# Notebook: an antibody Fv against UPF0102 protein CME36_08435

## The starting interface

The target is UPF0102 protein CME36_08435 from Hahellaceae; the chain modelled here may be one domain of it.

Target sequence: MAHNAEIGTSYERMAADHLRRSGLQIIEHNFRSRSGEIDLICIDQTTIVFVEVKMRSSDSFGGPAAAVTGAKQAKIKRCASFYLTMKNLHRCNCRFDVVAILDAGENPRIEWIQNAF

The binder is an antibody Fv with a heavy chain (HC) and a light chain (LC), numbered sequentially along each chain as shown.

Starting design: VH: EVQLQESGPSLVKPSQTLSLTCSVTGDSITKISLSWIRKFPGNKLEYMGYITVHGLTKYHPSLKSRISITRDTSKNQHYLQLSSVTTEDTATYYCANYKGNYWGEGTLVTVSA VL: DIVLTQSPATLSVTPGDSVSLSCRASQSVLTSLHWYQQKSHESPRLLIKYADMLLSGIPSRFSGSGSGTDFTLSINSVETEDFGMYFCQQKLEFPYTFGGGTKLEIK

Predicted complex (target, then binder):
């Protein structure tokens, strides 16, 4: 039993729960390829949504702390392209979202940024 | 006004394949992710798996070697196949949309010799 | 798999009573806990999504509460149409699982 995996998974589960409450269907957790990894893959109606989950220690919602570096974006996009090809979905509409979680003690705040990059 | 209706044989012999159809009216299945759920005698519910609006599937691990969920978008139908059935597969089978707010009426399938 | 334990297994009441049905998860499901009603010879009917969100068309005497591992479905002033089975379901983690159910029956 991987006790330390529970801590990392907790924030991904919070993001997944938030997205489900917003109407998304979560279809993959922690998808990995040689070129990168994607925290969550979801469906919003018919759009495939690739989600990066970020944890923040400050209250700077929506600012630079929510941004994903250009290098990280490129890795996510390469990994997403691999996923779409492997699943024969390369012609489907897709987008890239960020879920930012501010861990301010017992009441984490969640910001969902659609089309973040 | 999405409506779902299961159909198929009510009696299947052990070792055969159980095949069911879920017919959908009121919307296109290209917009509906669909679940198959079964209810055993004694009121135990099991979530068998789903198929997404894009045709991707996910199956309960205990059924993974025996289950197939497919669809035909031109007929607006989803299908369940469960191979190598035993009497323990006797249940009422339901199709439901993924969100769970539309359910078919259910169909009882009995597996017996 | 996440196990959901419902209690009591059977609840016998008189119409007009108020009741609470319990669902406990073997690990946290956050708020991804849903409640279904199933009457005799009917399909399951979703009553409450995400622990406390009442679906449109469901009478306001139904309510839900809880998060994490402990959840409650409450019915204020049970009506005769409310008798039947009640199931909780978690959809945080696949395979999605149901509780064993609580039978609400007339005393």
């Amino acid at each position: 039993m991987a006790h330390n995996a529970e801590i990392g998974t907790s924030y991904e589960r919070m993001a997944a729960d938030h997205l489900r409450r917003s109407g998304l269907q979560i279809i993959e957790h922690n998808f990995r390829s040689r070129s990168g990894e994607i925290d969550l893959i979801c469906i919003d109606q018919t759009t495939i949504v690739f989600v990066e989950v970020k944890m923040r220690s400050s209250d700077s919602f929506g600012g630079p702390a929510a941004a994903v570096t250009g290098a990280k974006q490129a890795k996510i996009k390469r990994c997403a392209s691999f996923y779409l090809t492997m699943k024969n979905l390369h012609r489907c509409n897709c987008r890239f979202d960020v879920v930012a979680i501010l861990d301010a003690g017992e009441n984490p705040r969640i910001e969902w940024i659609q089309n973040a990059f | 006004e999405v409506q779902l209706q299961e159909s198929g044989p009510s009696l299947v012999k052990p070792s055969q394949t159980l095949s069911l159809t879920c017919s959908v009216t009121g919307d296109s299945i290209t917009k509906i992710s669909l679940s198959w759920i079964r209810k055993f005698p004694g009121n135990k519910l099991e979530y068998m798996g789903y198929i997404t609006v894009h045709g991707l599937t996910k199956y309960h691990p205990s059924l993974k070697s025996r289950i197939s969920i497919t669809r035909d978008t031109s007929k607006n139908q989803h299908y369940l196949q469960l191979s190598s059935v035993t009497t323990e597969d006797t249940a009422t089978y339901y199709c439901a949309n993924y969100k769970g707010n539309y359910w078919g009426e259910g169909t009882l399938v009995t597996v017996s010799a | 798999d996440i196990v959901l334990t419902q209690s009591p297994a059977t609840l016998s009441v008189t119409p007009g009573d108020s009741v609470s049905l319990s669902c406990r998860a073997s690990q946290s499901v956050l708020t991804s806990l849903h409640w279904y009603q199933q009457k005799s010879h009917e399909s399951p009917r979703l009553l409450i999504k995400y622990a406390d969100m009442l679906l449109s068309g469901i009478p306001s005497r139904f309510s839900g509460s809880g998060s994490g591992t402990d959840f409650t479905l409450s019915i204020n002033s049970v009506e005769t149409e409310d008798f039947g089975m009640y199931f909780c379901q978690q959809k945080l983690e696949f395979p999605y699982t149901f509780g064993g159910g609580t039978k609400l029956e007339i005393k």

Every structure and every change in binding described here is computed; none has been measured.

In the starting model, the LC sits over a target helix. LC L30 rests against R13, M14 and D17, while LC T31 and S32 hydrogen-bond to D17. LC Y50 lies on R20 and R21, and LC E93 forms a salt bridge with R13. The HC covers the neighbouring strands and loops. HC S33 and Y98 meet Q25, and HC H54 fills a pocket lined by I43, T46, I48, L89 and C92. HC L56 lies on K87 and L89. This design is the first parent.

## The LC loops over the helix

The first variant pairs two LC mutations, S to K at position 32 and Y to Q at position 50. If both were made, binding would probably be badly compromised. In the parent, S32 hydrogen-bonds to D17, and Y50 covers R20 and R21 while bonding to the backbone of R20. The variant's model is too uncertain to show what replaces these contacts. One plausible factor is that K32 adds positive charge near several target arginines, but the pair cannot be separated. The parent stays.

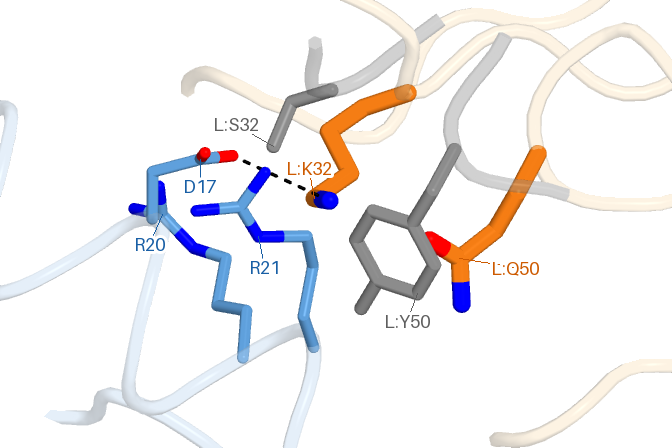
LC S32K and Y50Q beside target D17, R20 and R21, with the old side chains gray, the new ones orange and the target's residues blue. Each close-up shows one of several predicted models, with close polar atoms joined by dashes; some don't hold up in repeat predictions, and the text doesn't count them.

Next comes L to V at LC position 55. According to the prediction, this mutation makes the binder no better or worse at holding the target. Neither side chain has a steady target contact, which fits a small trim between two hydrophobic residues. LC D52 gains a salt bridge with target R21 in the model, without a visible benefit. The parent stays.

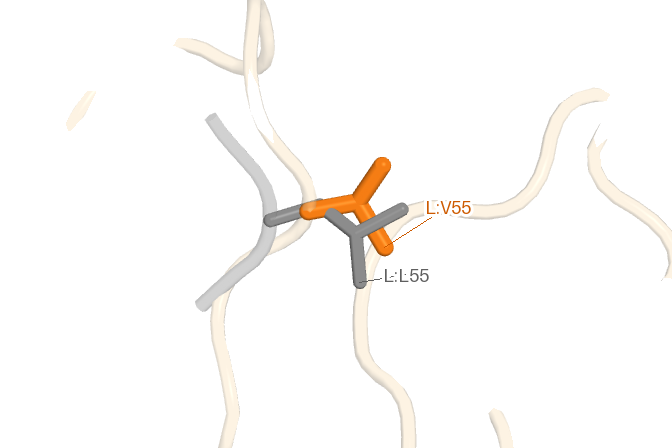
LC L55V, with no target residue close enough to be drawn.

The third variant changes L to F at LC position 30. Once it is adopted, the binder is predicted to bind the target about as before. F30 rests on the same R13, M14 and D17 as L30 did. LC Q27 gains a hydrogen bond to R13, and the backbones of LC T31 and S32 gain bonds to D17, yet the prediction barely moves. Probably either large hydrophobic side chain suits this patch. The parent stays.

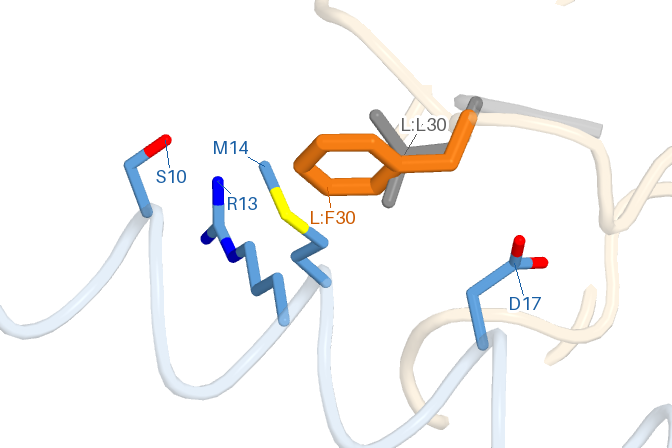
LC L30F beside target S10, R13, M14 and D17.

## The HC loops over the strands, and LC T31

At HC position 33, S becomes T. S33T binding outlook: likely negative. T33 keeps the parent's hydrogen bond to target Q25 and adds contact with that side chain, while LC S28 gains a backbone hydrogen bond to R13. The contacts therefore do not explain the loss. The extra methyl group may simply be crowded here. The parent stays.

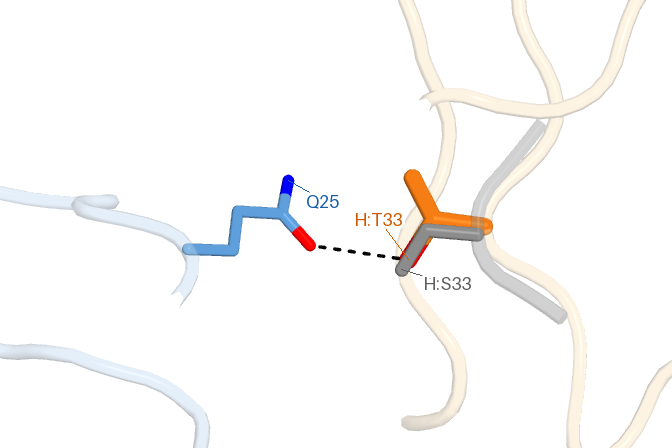
HC S33T beside target Q25.

A double variant follows: Y to H at HC position 98 and T to P at LC position 31. With both introduced, the predicted affinity of the binder for the target falls sharply. In the parent, Y98 lies against Q25, and T31 hydrogen-bonds to D17 and R21. The new model is not reliable enough to trace either replacement. Proline cannot supply threonine's hydroxyl, which may contribute, but the blame cannot be divided between the two. The parent stays.

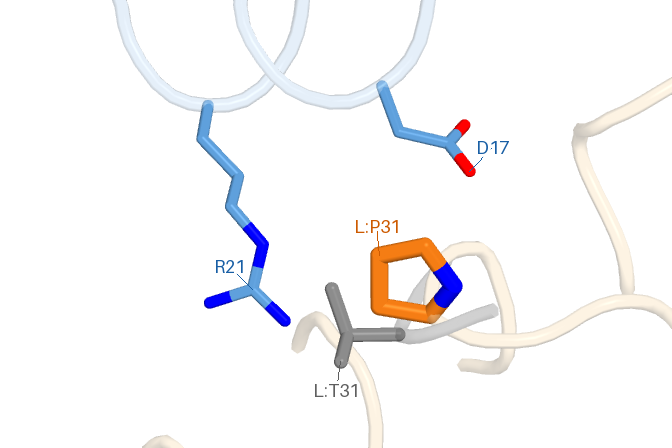
LC T31P beside target D17 and R21.

At HC position 54, H becomes F. If this mutation is introduced, predicted binding will stay about the same. F54 still fills the pocket of I43, T46, I48, L89 and C92 and also reaches T47, but it loses H54's hydrogen bond to the backbone of T46. Extra hydrophobic contact may roughly offset the lost polar one. The parent stays.

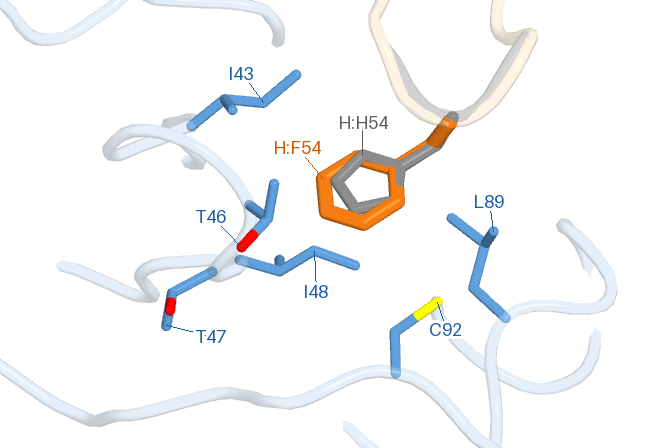
HC H54F beside target I43, T46, T47, I48, L89 and C92.

## CDR-L2 and the HC tips

The next variant combines N to P at HC position 101 with Y to T at LC position 50. If both were made, binding would probably be improved. HC position 101 has no steady target contact before or after. At LC position 50, Y had covered R20 and R21; T is smaller, touches R21, and hydrogen-bonds to it through both backbone and side chain. HC K99 gains a bond to the backbone of G23, and the backbones of LC T31 and S32 gain bonds to D17, while LC L92 loses its backbone bond to R20. A compact polar residue may suit the space beside R21, but the gain belongs to the pair. Both mutations are carried forward in the new parent.

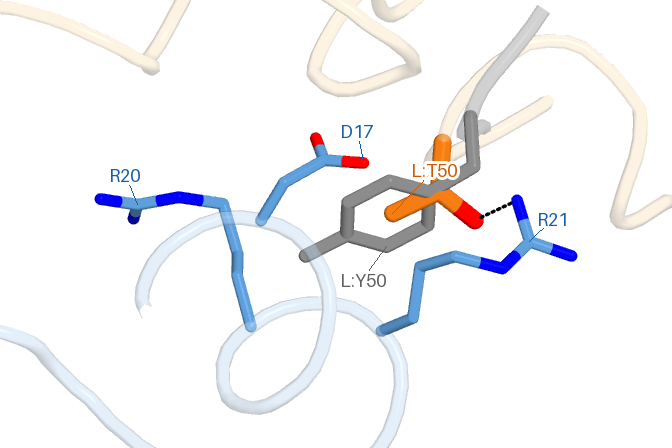
LC Y50T beside target D17, R20 and R21.

At HC position 30, T becomes I. According to the prediction, the mutation makes the binder no better or worse at holding the target. Both side chains only graze target T46, so a switch from polar to hydrophobic probably has little to act on. The parent stays.

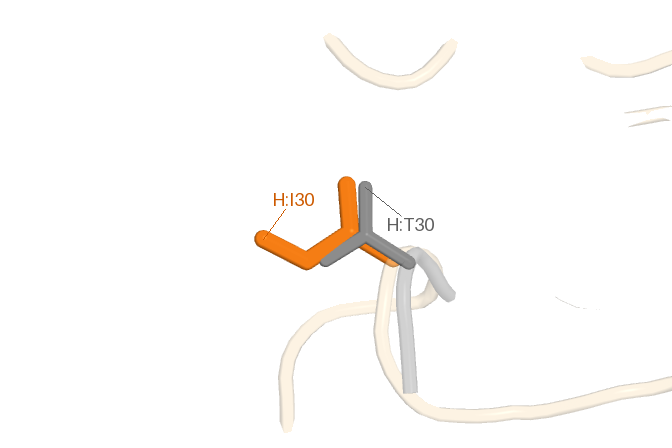
HC T30I, with no target residue close enough to be drawn.

## The centre: HC Y50 and Y98

Y to L at HC position 98 is tested alone. Once the variant is adopted, the binder is predicted to bind the target more loosely. L98 still lies against Q25, but HC S33 loses its hydrogen bond to Q25 and HC Y50 loses its contact with I27. Leucine lacks tyrosine's aromatic ring and hydroxyl, and that may leave the centre less well supported. The parent stays.

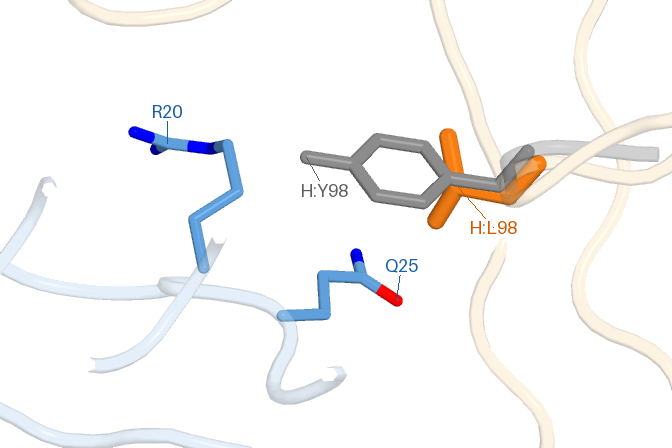
HC Y98L beside target R20 and Q25.

Two mutations come next: Y to L at HC position 50 and M to Y at LC position 53. Y50L with M53Y binding outlook: likely negative. HC Y50 touches I27 in the parent; L50 only brushes Q25. LC M53 merely grazes R21, and Y53 has no steady contact at all. The smaller L50 probably covers less of the strand, though the pair leaves its share unproven. The parent stays.

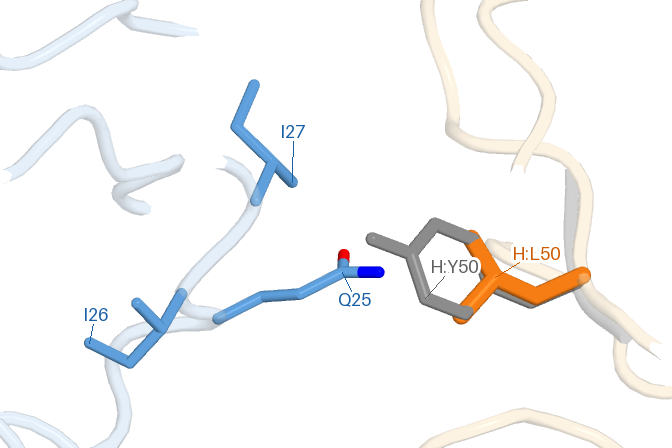
HC Y50L beside target Q25, I26 and I27.

The following variant joins L to R at HC position 56 with S to D at LC position 28. With both introduced, the predicted affinity falls steeply. The binder settles differently on the target: R56 lies against A67 instead of K87 and L89, and D28 grazes R78, where S28 had a backbone hydrogen bond to R13. Arginine next to K87 would set like charges together, a possible reason for the shift, but neither mutation is isolated. The parent stays.

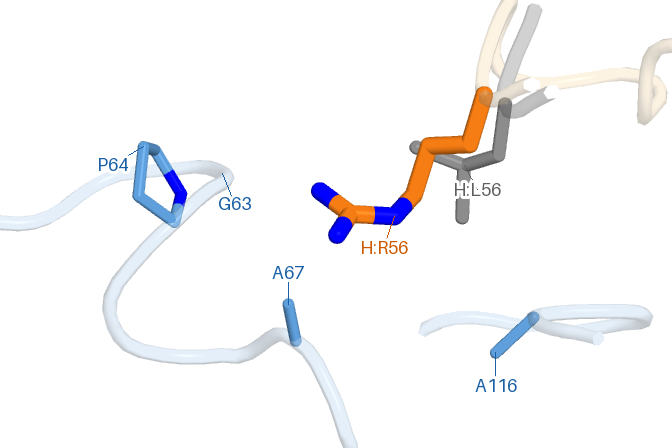
HC L56R, with the old binder laid onto the new pose, beside target G63, P64, A67 and A116.

Here Y to S at HC position 98 accompanies L to T at LC position 30. If both are introduced, predicted binding will weaken greatly. S98 only skims Q25, where Y98 lay firmly against it, while T30 keeps L30's contacts with R13 and D17. The small S98 probably leaves Q25 poorly covered, but T30 cannot be cleared of a part. The parent stays.

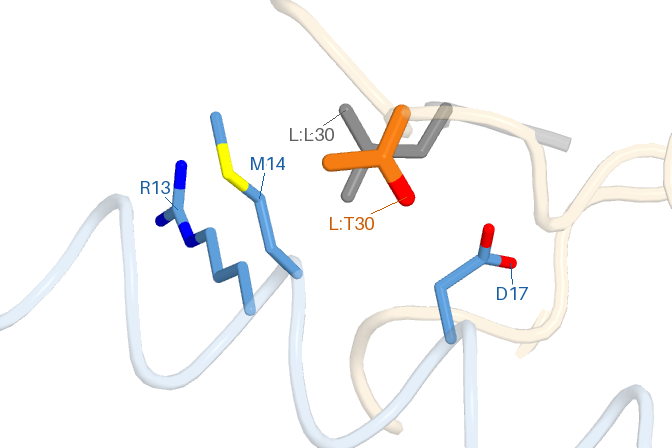
LC L30T beside target R13, M14 and D17.

## CDR-L3 against the arginines, and the HC centre again

At LC position 92, L becomes E. If this mutation were made, binding would probably be improved. L92 only grazes R13, D17, R20 and H29. E92 forms a salt bridge with R13 and a backbone hydrogen bond to R20. An acid facing basic side chains is a plausible reason for the gain, and this time one mutation accounts for it. E92 joins the parent.

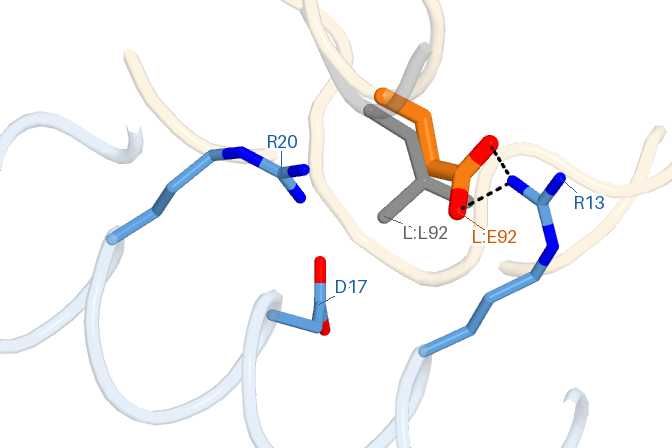
LC L92E beside target R13, D17 and R20.

Two HC mutations follow, Y to I at position 50 and L to S at position 56. According to the prediction, together they make the binder worse at holding the target. I50 brushes only Q25, where Y50 also reached I26 and I27. S56 grazes L89 and gives up K87. LC E92 now bridges to R20 but sits close to the like-charged D17. Both replacements are smaller, so lost coverage is a likely cause, not assignable to either alone. The parent stays.

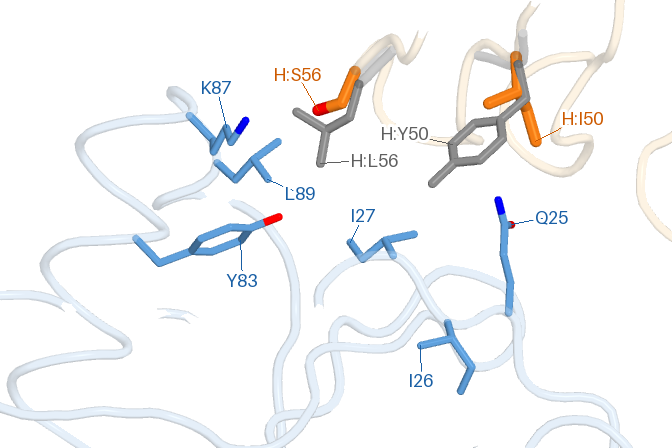
HC Y50I and L56S beside target Q25, I26, I27, Y83, K87 and L89.

The next HC pair is Y to R at position 98 and K to V at position 99. Once this variant is adopted, the binder is predicted to bind the target far more loosely. R98 still lies against Q25, but V99 loses K99's hydrogen bond to the backbone of G23. Again LC E92 bridges to R20 and sits near D17. Valine's side chain cannot form such a bond, which may matter; the effect of R98 remains unseparated. The parent stays.

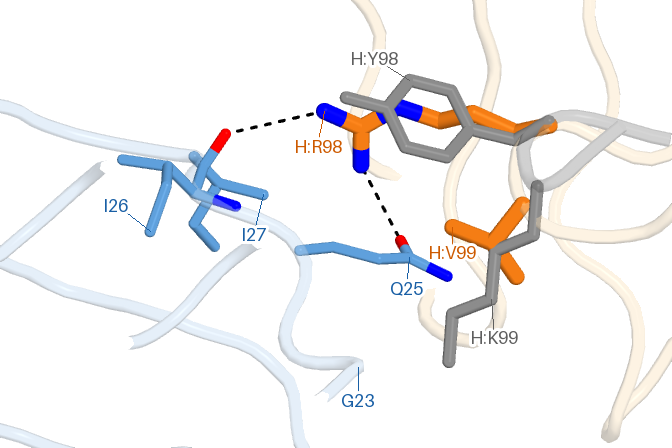
HC Y98R and K99V beside target G23, Q25, I26 and I27.

At LC position 31, T becomes I. T31I binding outlook: likely strongly negative. I31 keeps the backbone hydrogen bond to D17 but loses the side-chain one, resting instead on D17 and R21. LC S32 loses its backbone bond to D17; LC T50 gains a bond to R21, and LC E92 bridges to R20 near D17. A hydrophobic side chain is probably a poor partner for charged D17. The parent stays.

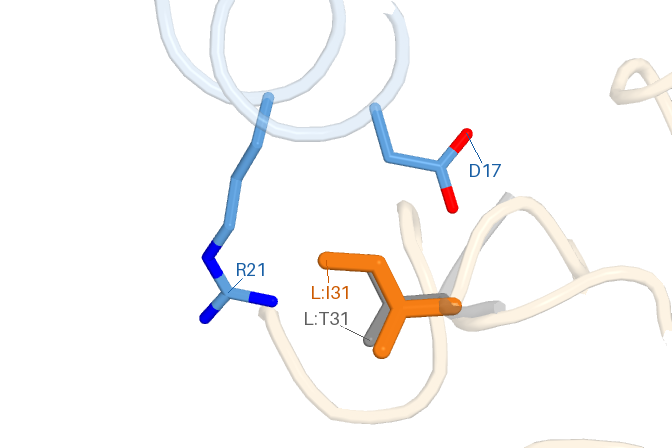
LC T31I beside target D17 and R21.

Another HC pair sets Y to L at position 50 and Y to S at position 98. With both introduced, the predicted affinity of the binder for the target falls. L50 brushes only Q25, and S98 has no steady contact where Y98 lay against that residue. Losing two large aromatic side chains probably thins the cover over the strand, though their shares stay unknown. The parent stays.

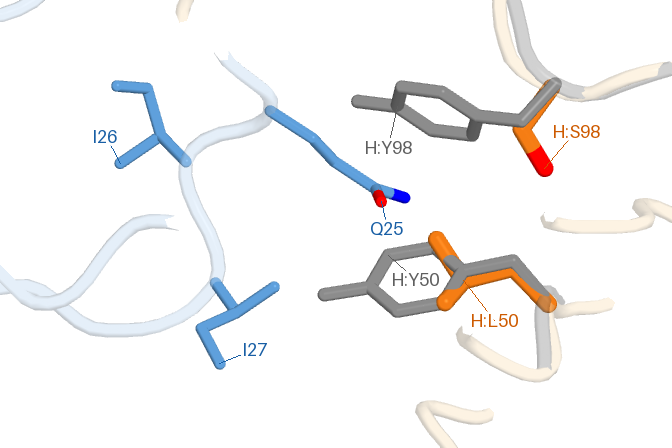
HC Y50L and Y98S beside target Q25, I26 and I27.

## The final design

The best design carries three mutations from the start: HC N101P, LC Y50T and LC L92E. It is predicted to bind far better than the starting design, with a confidently modelled interface.

Final design: VH: EVQLQESGPSLVKPSQTLSLTCSVTGDSITKISLSWIRKFPGNKLEYMGYITVHGLTKYHPSLKSRISITRDTSKNQHYLQLSSVTTEDTATYYCANYKGPYWGEGTLVTVSA VL: DIVLTQSPATLSVTPGDSVSLSCRASQSVLTSLHWYQQKSHESPRLLIKTADMLLSGIPSRFSGSGSGTDFTLSINSVETEDFGMYFCQQKEEFPYTFGGGTKLEIK

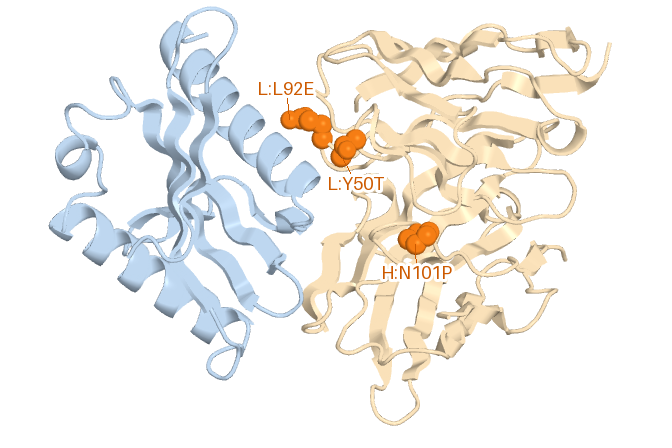
The whole final complex, target pale blue and binder pale orange, with the side chains that differ from the start as orange spheres.

## What this target wants from a binder

The predictions favor acidic and small polar LC side chains over the helix bearing R13, D17, R20 and R21. E at LC position 92 is the clearest gain, and T at position 31 should stay, since I alone costs much. T at position 50 is favored only together with HC P101. At position 30, L and F serve equally well.

Over the strands, the predictions favor keeping Y at HC position 98: L alone weakens binding, and H, S and R all appear in losing pairs. Y at position 50 and L at position 56 also look worth keeping, though their replacements were tested only in pairs. S at position 33 is preferred to T, and position 54 accepts H or F. K99 may help through G23.

The main things to avoid are hydrophobic replacement of the hydroxyl facing D17 and, more tentatively, shrinking the HC centre or placing positive charge near K87 or the arginines. Changes at HC position 30 and LC position 55 appear to matter little.